# Editing a nanobody against a YlbF family regulator

The target is a YlbF family regulator from Bacillota, or possibly one domain of it.

Target sequence: MTSEEIIKMAFELGNAVAQSEEIEGLKASQARVSQDHIAYDLIMSYQDAKSKMENKLQDGLSLGQAEQANLKNLEQELKSNSIINELMAAQEKFDNLMQAVYFAMNQALSGGCSSGCDSCGGSCNM

Starting nanobody, numbered sequentially along the chain: QVQLVESGGGLVQAGGSLRLSCAASGSFYIYLYMGWYRQAPGKQRELVAAISNEGVIRYADSVKGRFTLSRDNAKNTVYLQMNSLKPEDTAVYYCNVGNFDSYWGQGTQVTVSS

Predicted complex (target, then binder):
């Protein structure tokens, strides 16, 4: 198999992922968040607070109790927002698809299981 | 892993212009938002501008009317056109993308001389 043929298969895989229910769900939930000012503002506020925390820790500084409490409050607000929860669930589904794709590729590169076995590495021929 | 490649920083005189770009690659091809933060010496990192995948843009008040953010979703690339630059705009500019977990570039220096 030539390199050009392998690259063509990679584009076909990319197209299949781009047409998946997981990516469609993620796009739909991102659109709902973008159009909901409360949800979008909350995500941006959380990212700003998290960025400031990471910046302080990188400089060897510690967070004060007020800063820690603010991050905790933002996390609770994220968890209680139904539109944000839909985005979280959609992101998880997409991440799971991509992990499964990556796992399948690694299994193929490692030779996979021999035929005539229902599972790898278990009681098969052992 | 997301990789961010920033370009376009440099030294410019006050009143000048620069255009920053940032291309994102990796497992997160569809980000809710892409944008820029900046950090001046001795200051905390601050949002400059962010754009959602639906084109909703937020600017810091200090840059409104001078900076223009745009996004090419097909290329996972965000652009910051910076006009009428002031010495106060001198900072390291960081590309930022994400949904809930955010990813950061290594930064590009922008220096505006008086």
């Amino acid at each position: 198999m030539t390199s050009e043929e392998i690259i063509k298969m990679a584009f076909e895989l990319g197209n299949a992922v781009a047409q998946s229910e997981e990516i469609e769900g993620l796009k739909a939930s991102q659109a709902r968040v973008s159009q909901d000012h409360i949800a979008y503002d909350l995500i941006m506020s959380y990212q700003d607070a998290k960025s400031k925390m990471e910046n302080k820790l990188q400089d060897g500084l510690s967070l004060g109790q007020a800063e820690q409490a603010n991050l905790k409050n933002l996390e609770q607000e994220l968890k209680s927002n139904s539109i944000i929860n839909e985005l979280m669930a959609a992101q998880e589904k997409f991440d799971n698809l991509m992990q499964a794709v990556y796992f399948a590729m690694n299994q193929a590169l490692s030779g996979g299981c021999s035929s005539g076995c229902d599972s790898c590495g278990g009681s098969c021929n052992m | 892993q997301v990789q961010l490649v920033e370009s376009g920083g440099g030294l410019v005189q006050a009143g000048g212009s620069l255009r920053l770009s940032c291309a994102a690659s990796g497992s997160f091809y569809i980000y809710l938002y892409m944008g820029w933060y900046r950090q001046a010496p001795g200051k905390q990192r601050e949002l400059v501008a962010a754009i959602s995948n639906e084109g909703v843009i937020r600017y810091a008040d200090s840059v409104k009317g001078r900076f223009t953010l745009s996004r090419d979703n097909a290329k996972n690339t965000v652009y910051l056109q910076m006009n009428s630059l002031k010495p106060e705009d001198t900072a390291v500019y960081y590309c930022n993308v994400g949904n809930f977990d955010s990813y950061w570039g290594q930064g590009t220096q922008v220096t505006v001389s008086s």

All structures and binding effects described here come from computer modelling, and none is an experimental measurement.

## Position 52 in CDR2 and position 32 in CDR1

The binder's Ser52 donates or accepts a hydrogen bond with the target's Ser34 and rests against its Tyr40. Does S52W improve predicted binding?

No, it is a predicted regression, and the starting design remains the parent. The model cannot place this variant on the target with confidence, so there are no new contacts to read. Tryptophan removes the hydroxyl and adds a large ring system, and either change could unsettle a site that accommodates serine.

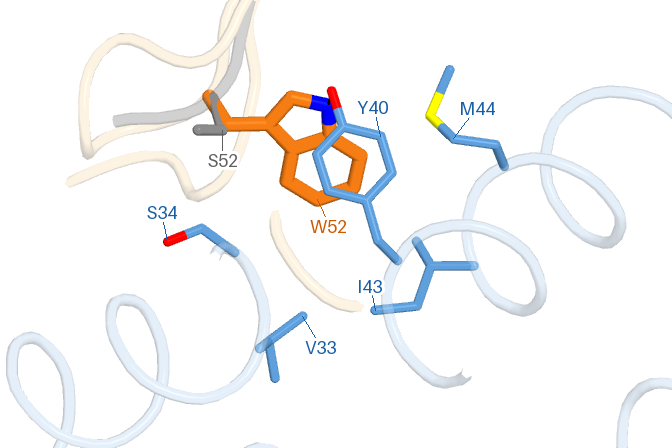
The binder's S52W edit near target Ser34, Tyr40 and Met44, with the old side chain in gray, the new one in orange and the target's residues in blue. Dashes in these pictures mark polar contacts in a single prediction; the discussion ignores those that don't recur across predictions.

The binder's Leu32 nestles among the target's Gln30, Val33, Tyr40 and Ile43. Should L32A be considered a gain-of-binding variant?

No, it is predicted to lose a great deal of binding, and the edit is dropped. No reliable pose emerges. Alanine's single methyl group probably leaves empty much of the largely hydrophobic space that leucine fills.

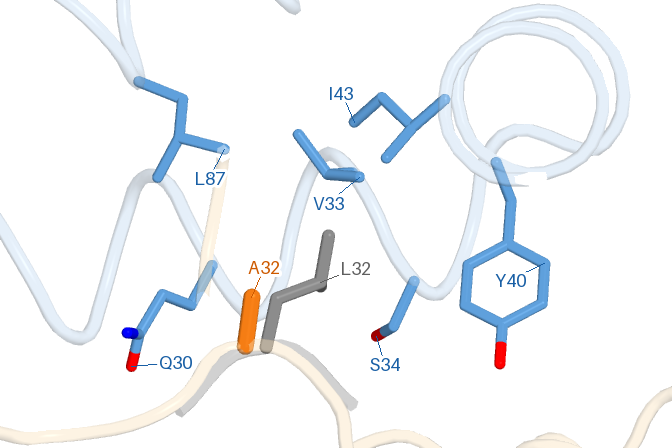
L32A in the binder, shown with target Gln30, Val33, Tyr40 and Ile43.

L32N replaces the same leucine, in the same cluster of target residues, with a polar side chain of similar size. Is this a favourable change for binding?

No, the prediction is strongly unfavourable, so Leu32 stays. The placement of the binder is again uncertain. An amide gives up hydrogen bonds to water when it is buried, and the target's Val33 and Ile43 side chains cannot replace them. The site appears to need hydrophobic character as well as volume.

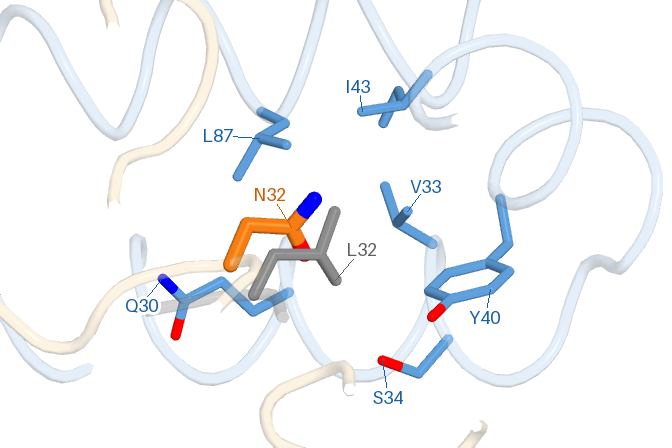
L32N in the starting binder, beside target Gln30, Val33, Tyr40 and Ile43.

## Position 29 in CDR1 and position 58 in CDR2

The binder's Tyr29 has no consistent contact with the target. How does Y29Q fare compared with the parent?

It fares better in the prediction and becomes the new parent. Gln29 only grazes the target's Gln91, Phe94 and Asp95. Elsewhere, the binder's Phe100 picks up target Leu78 and lets go of Ile43 and Leu87. A flexible amide may suit this partly polar edge better than an aromatic ring, though such light contacts do not fully explain the gain.

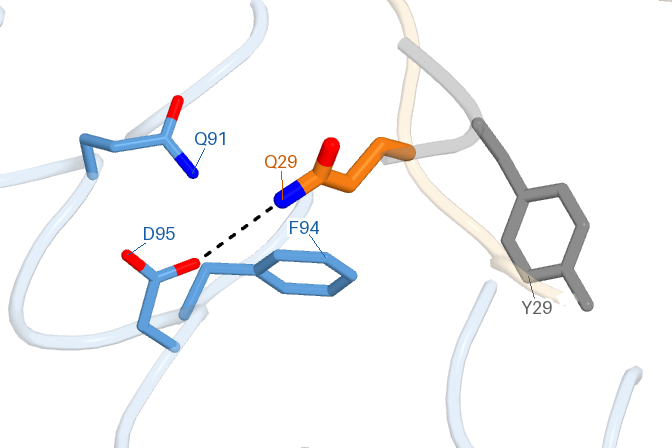
The binder's Y29Q edit, with target Gln91, Phe94 and Asp95.

The binder's Arg58 forms a salt bridge with the target's Asp41. Would R58M be a gain or a loss?

Neither: predicted binding is about the same, and the parent keeps its arginine. Met58 gives up the salt bridge and lies against the target's Tyr40 and Met44. The hydrophobic contact plausibly makes up for the lost charge pair, which suggests that this part of the surface can be met in either way.

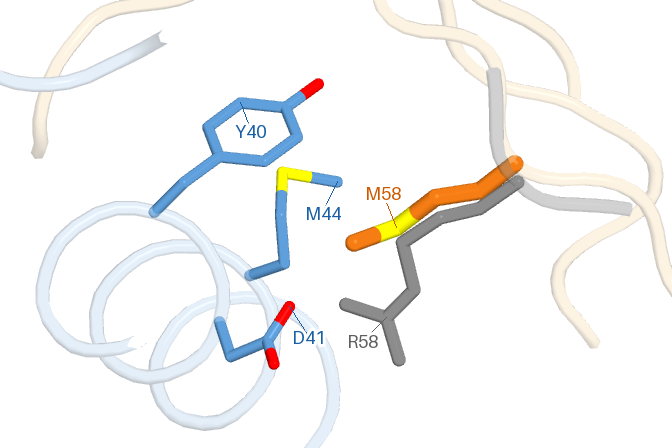
R58M in the binder, alongside target Tyr40, Asp41 and Met44.

## Positions 30 to 32 in CDR1

The binder's Tyr31 makes only glancing contact with the target's Gln30. Is Y31R likely to gain or lose affinity?

It is predicted to lose affinity by a wide margin and is set aside. The model finds no convincing arrangement for the complex. So slight a contact does not account for so large a loss. The tyrosine may help shape CDR1, or the added positive charge may be poorly tolerated.

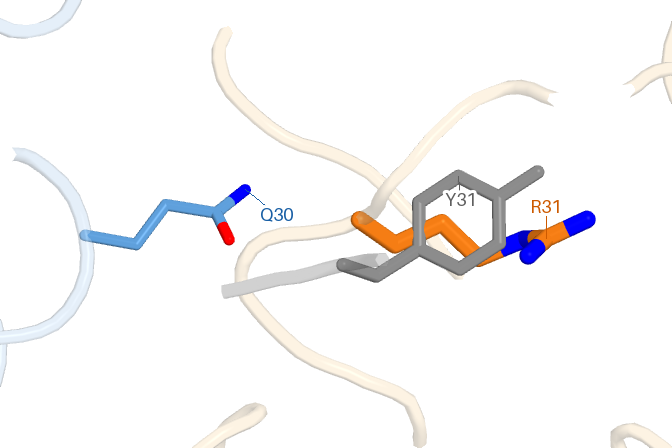
The binder's Y31R edit, shown with target Gln30.

In the current parent, the binder's Ile30 holds the target's Gln30 through a backbone hydrogen bond. Does I30Q represent an improvement?

No, the model predicts a regression, and the parent is unchanged. The backbone bond survives, but the new side chain adds no steady contact. The binder's Phe28 loses target Met98 and its Leu32 loses target Ser34, while its Phe100 trades target Leu78 for Ile43. The framework also makes new contacts with the target's Lys52 and Met44. These scattered changes suggest that the longer, unbranched side chain lets the binder shift on the surface.

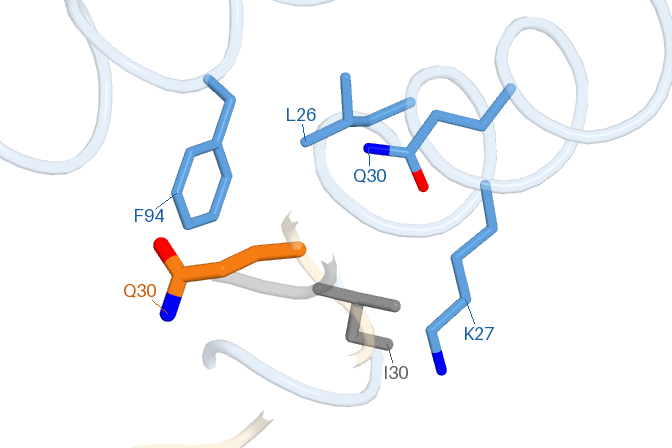
I30Q in the binder, near target Leu26, Lys27, Gln30 and Phe94.

L32N returns in this round, now on the parent carrying Y29Q, where Leu32 touches the target's Gln30, Val33, Ser34, Tyr40 and Ile43. Does it count as a gain-of-binding variant here?

No, the predicted loss is again large, and leucine is retained. As before, the pose is too uncertain to interpret. The same result on two parents strengthens the inference that this site disfavours a polar side chain.

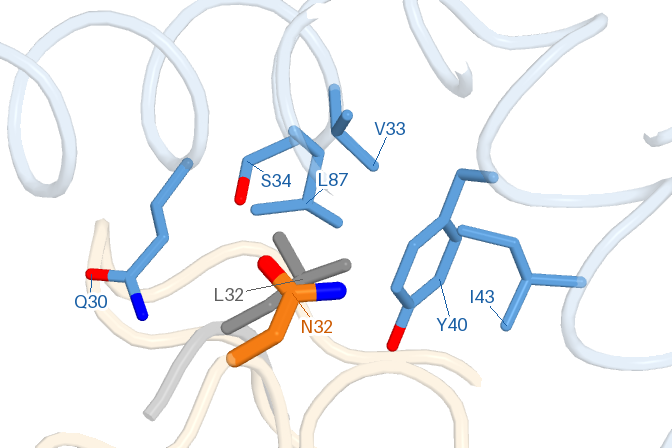
L32N in the binder carrying Y29Q, with target Gln30, Val33, Ser34, Tyr40 and Ile43.

I30T alters the binder's Ile30, whose steady link to the target is still the backbone bond to Gln30. Is the change favourable?

Yes, it is predicted to be favourable, and the parent now carries Y29Q and I30T. Thr30 keeps the backbone bond, adds a second hydrogen bond to target Gln30 and leans against target Lys27. The binder's Gln29 also gains a hydrogen bond to target Gln91, and its Asp101 a salt bridge to target Lys50. Threonine branches close to the backbone, as isoleucine does, so it probably preserves the loop's shape while offering a hydroxyl to a polar neighbour.

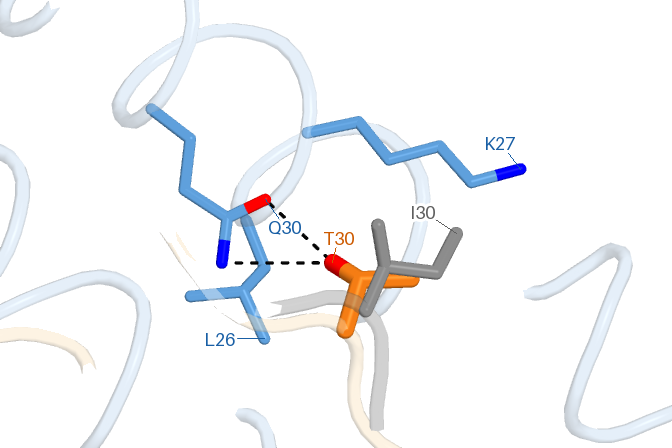
The binder's I30T edit, beside target Leu26, Lys27 and Gln30.

The binder's Thr30 now has two hydrogen bonds to the target's Gln30 and a contact with its Lys27. How does T30W compare with the parent?

It fares far worse in the model, so threonine stays. Trp30 keeps the backbone bond and reaches the target's Ile23 and Phe94, but loses the second hydrogen bond and the Lys27 contact. The binder's Phe28 comes away from target Gly14, Val17 and Met98. The bulky ring seems to win its own contacts at Phe28's expense, and new contacts with target Lys56 and Ser34 elsewhere do not compensate.

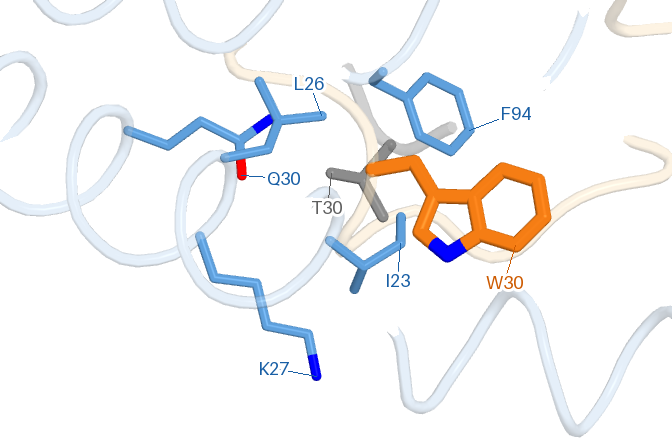
T30W in the binder, with target Ile23, Lys27, Gln30 and Phe94.

## Position 100 in CDR3 and position 52 in CDR2

The binder's Phe100 sits against the target's Ile84, Leu87 and Met88, and its backbone forms a hydrogen bond with target Gln47. Would F100L be a gain or a loss?

It is a predicted gain, and F100L joins Y29Q and I30T in the parent. Leu100 keeps the backbone bond and the contacts with target Leu87 and Met88, and touches Ile43 in place of Ile84. The patch is lined with non-aromatic, hydrophobic side chains, and a compact branched residue may fit among them more comfortably than a flat ring.

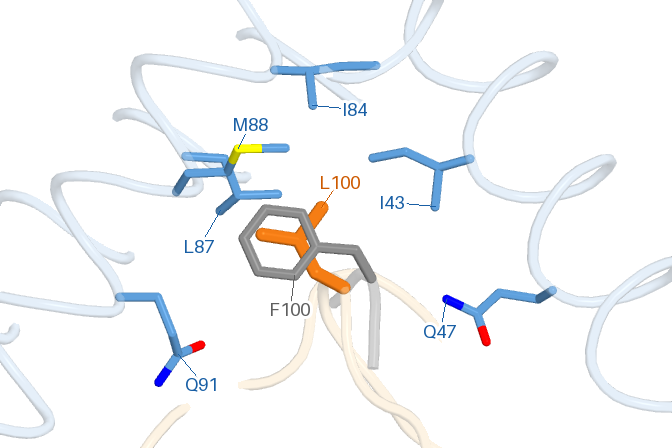
The binder's F100L edit among target Ile43, Gln47, Ile84, Leu87 and Met88.

The binder's Ser52 still has its hydrogen bond to the target's Ser34 and its contact with Tyr40. Is S52V likely to raise or lower affinity?

It is expected to lower affinity sharply and is not kept. Val52 touches the target's Tyr40 and Met44 but cannot make the hydrogen bond. CDR1 also loosens: Phe28 loses target Gly14, and Thr30 loses target Lys27 and a hydrogen bond to target Gln30. Valine and tryptophan differ greatly in size, yet both fall short of serine, which points to a need for the hydroxyl, a very small side chain, or both.

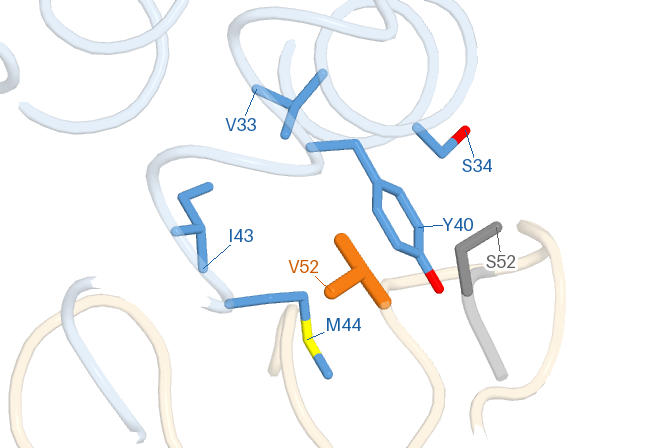
S52V in the binder, near target Ser34, Tyr40 and Met44.

## Positions 29, 31 and 32 in CDR1

The binder's Gln29 forms a hydrogen bond with the target's Gln91 and lies against its Phe94. Does Q29S improve on the parent?

No, it is a large predicted regression, and Gln29 is retained. Ser29 merely brushes the target's Lys27 and Gln30. The neighbouring Phe28 loses target Gly14, Val17 and Met98, although new contacts form elsewhere with target Lys52 and Gln30. Serine is polar but probably too short to reach Gln91, and without that link this end of the loop may slip.

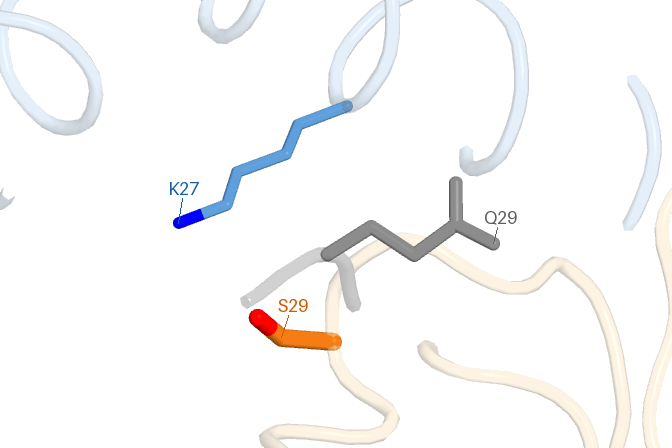
The binder's Q29S edit near target Lys27, with the old binder laid onto the new pose.

The binder's Tyr31 continues to touch the target's Gln30 only lightly. Should Y31S be considered a gain-of-binding variant?

No, it loses binding in the prediction, and the parent stands. Ser31 makes the same faint contact. The binder's Gln29 gains target Leu26, but its Thr30 loses target Lys27 and its Asn53 loses target Gln30. Since neutral serine and charged arginine both do worse, charge cannot be the whole explanation. The tyrosine ring may support the surrounding loops, although its target contacts cannot establish that.

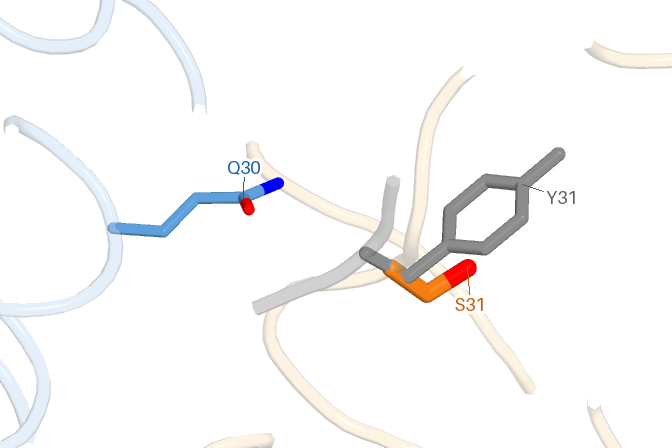
Y31S in the binder, shown with target Gln30.

L32M puts a different hydrophobic residue where the binder's Leu32 meets the target's Gln30, Val33, Ser34, Tyr40 and Ile43. Is this favourable for binding?

No, it is predicted to be unfavourable, and leucine stays. Met32 retains all of those neighbours except Ser34. The binder gains a contact with target Leu26 and a hydrogen bond from Asn53 to target Ser34. However, it loses Thr30's contact with target Lys27, Arg58's salt bridge and Leu100's backbone bond. The setback is milder than those from alanine and asparagine, suggesting that hydrophobic bulk meets part of the need and leucine's branched shape supplies the rest.

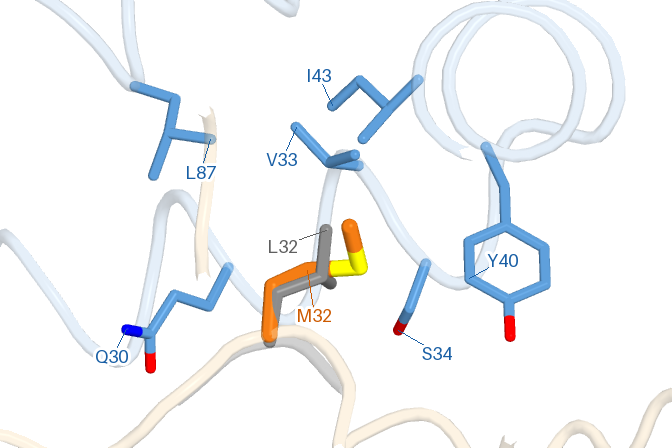
The binder's L32M edit, with target Gln30, Val33, Ser34, Tyr40 and Ile43.

## Position 102 in CDR3

The binder's Ser102 makes a hydrogen bond to the target's Gln47. How does S102L fare against the target compared with the parent?

It is predicted to fare worse and is not carried forward. Leu102 still touches target Gln47, but without the hydrogen bond, and the binder's Leu100 loses target Leu87. New hydrogen bonds appear from the binder's Tyr37 to target Asp48 and from its Asn99 backbone to target Gln47. They apparently do not offset the losses, so a small polar residue seems the better partner for this glutamine.

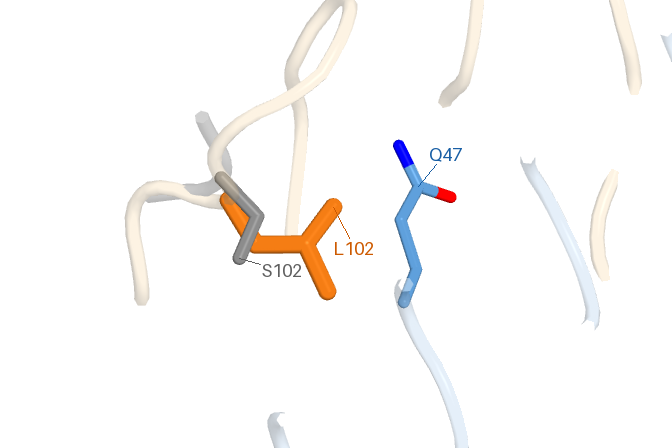
S102L in the binder, beside target Gln47.

## The resulting interface

The best design carries Y29Q, I30T and F100L. It is predicted to bind far better than the starting nanobody, and its interface is modelled with confidence.

Its sequence is: QVQLVESGGGLVQAGGSLRLSCAASGSFQTYLYMGWYRQAPGKQRELVAAISNEGVIRYADSVKGRFTLSRDNAKNTVYLQMNSLKPEDTAVYYCNVGNLDSYWGQGTQVTVSS

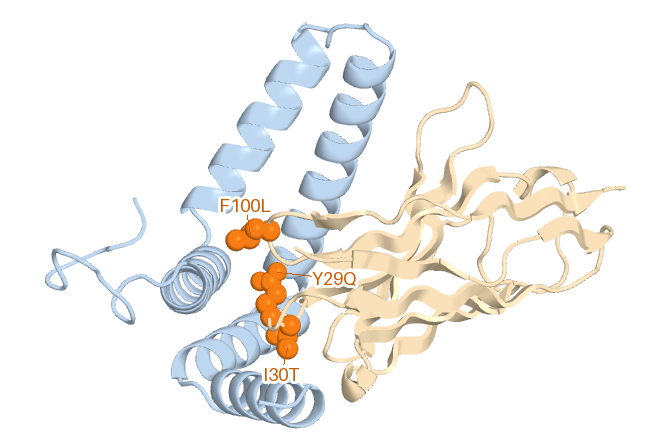
The whole final complex, with the target in pale blue, the binder in pale orange and the side chains that differ from the start as orange spheres.

## What this target wants from a binder

The predictions favour leucine at two hydrophobic sites: binder position 32, against the target's Val33, Tyr40 and Ile43, and position 100, against its Ile43, Leu87 and Met88. The binder's Phe28 covers another patch, formed by target Gly14, Val17, Phe94 and Met98. It is never edited, but it loses contacts in several variants with weaker predicted binding.

Around these sites, the predictions favour hydrogen-bonding side chains of the right length. The binder's Gln29 reaches target Gln91, while its Thr30, Ser52 and Ser102 pair with target Gln30, Ser34 and Gln47, respectively. Tyrosine is preferred at binder position 31 despite its slight contact, and position 58 accepts arginine or methionine about equally.

The changes to avoid, on these predictions, are a small or polar residue at binder position 32, a long or bulky one at 30, a short one at 29, and a hydrophobic replacement for the serines at 52 and 102. New contacts alone are a poor guide, because several edits add them while loosening the rest of the modelled interface.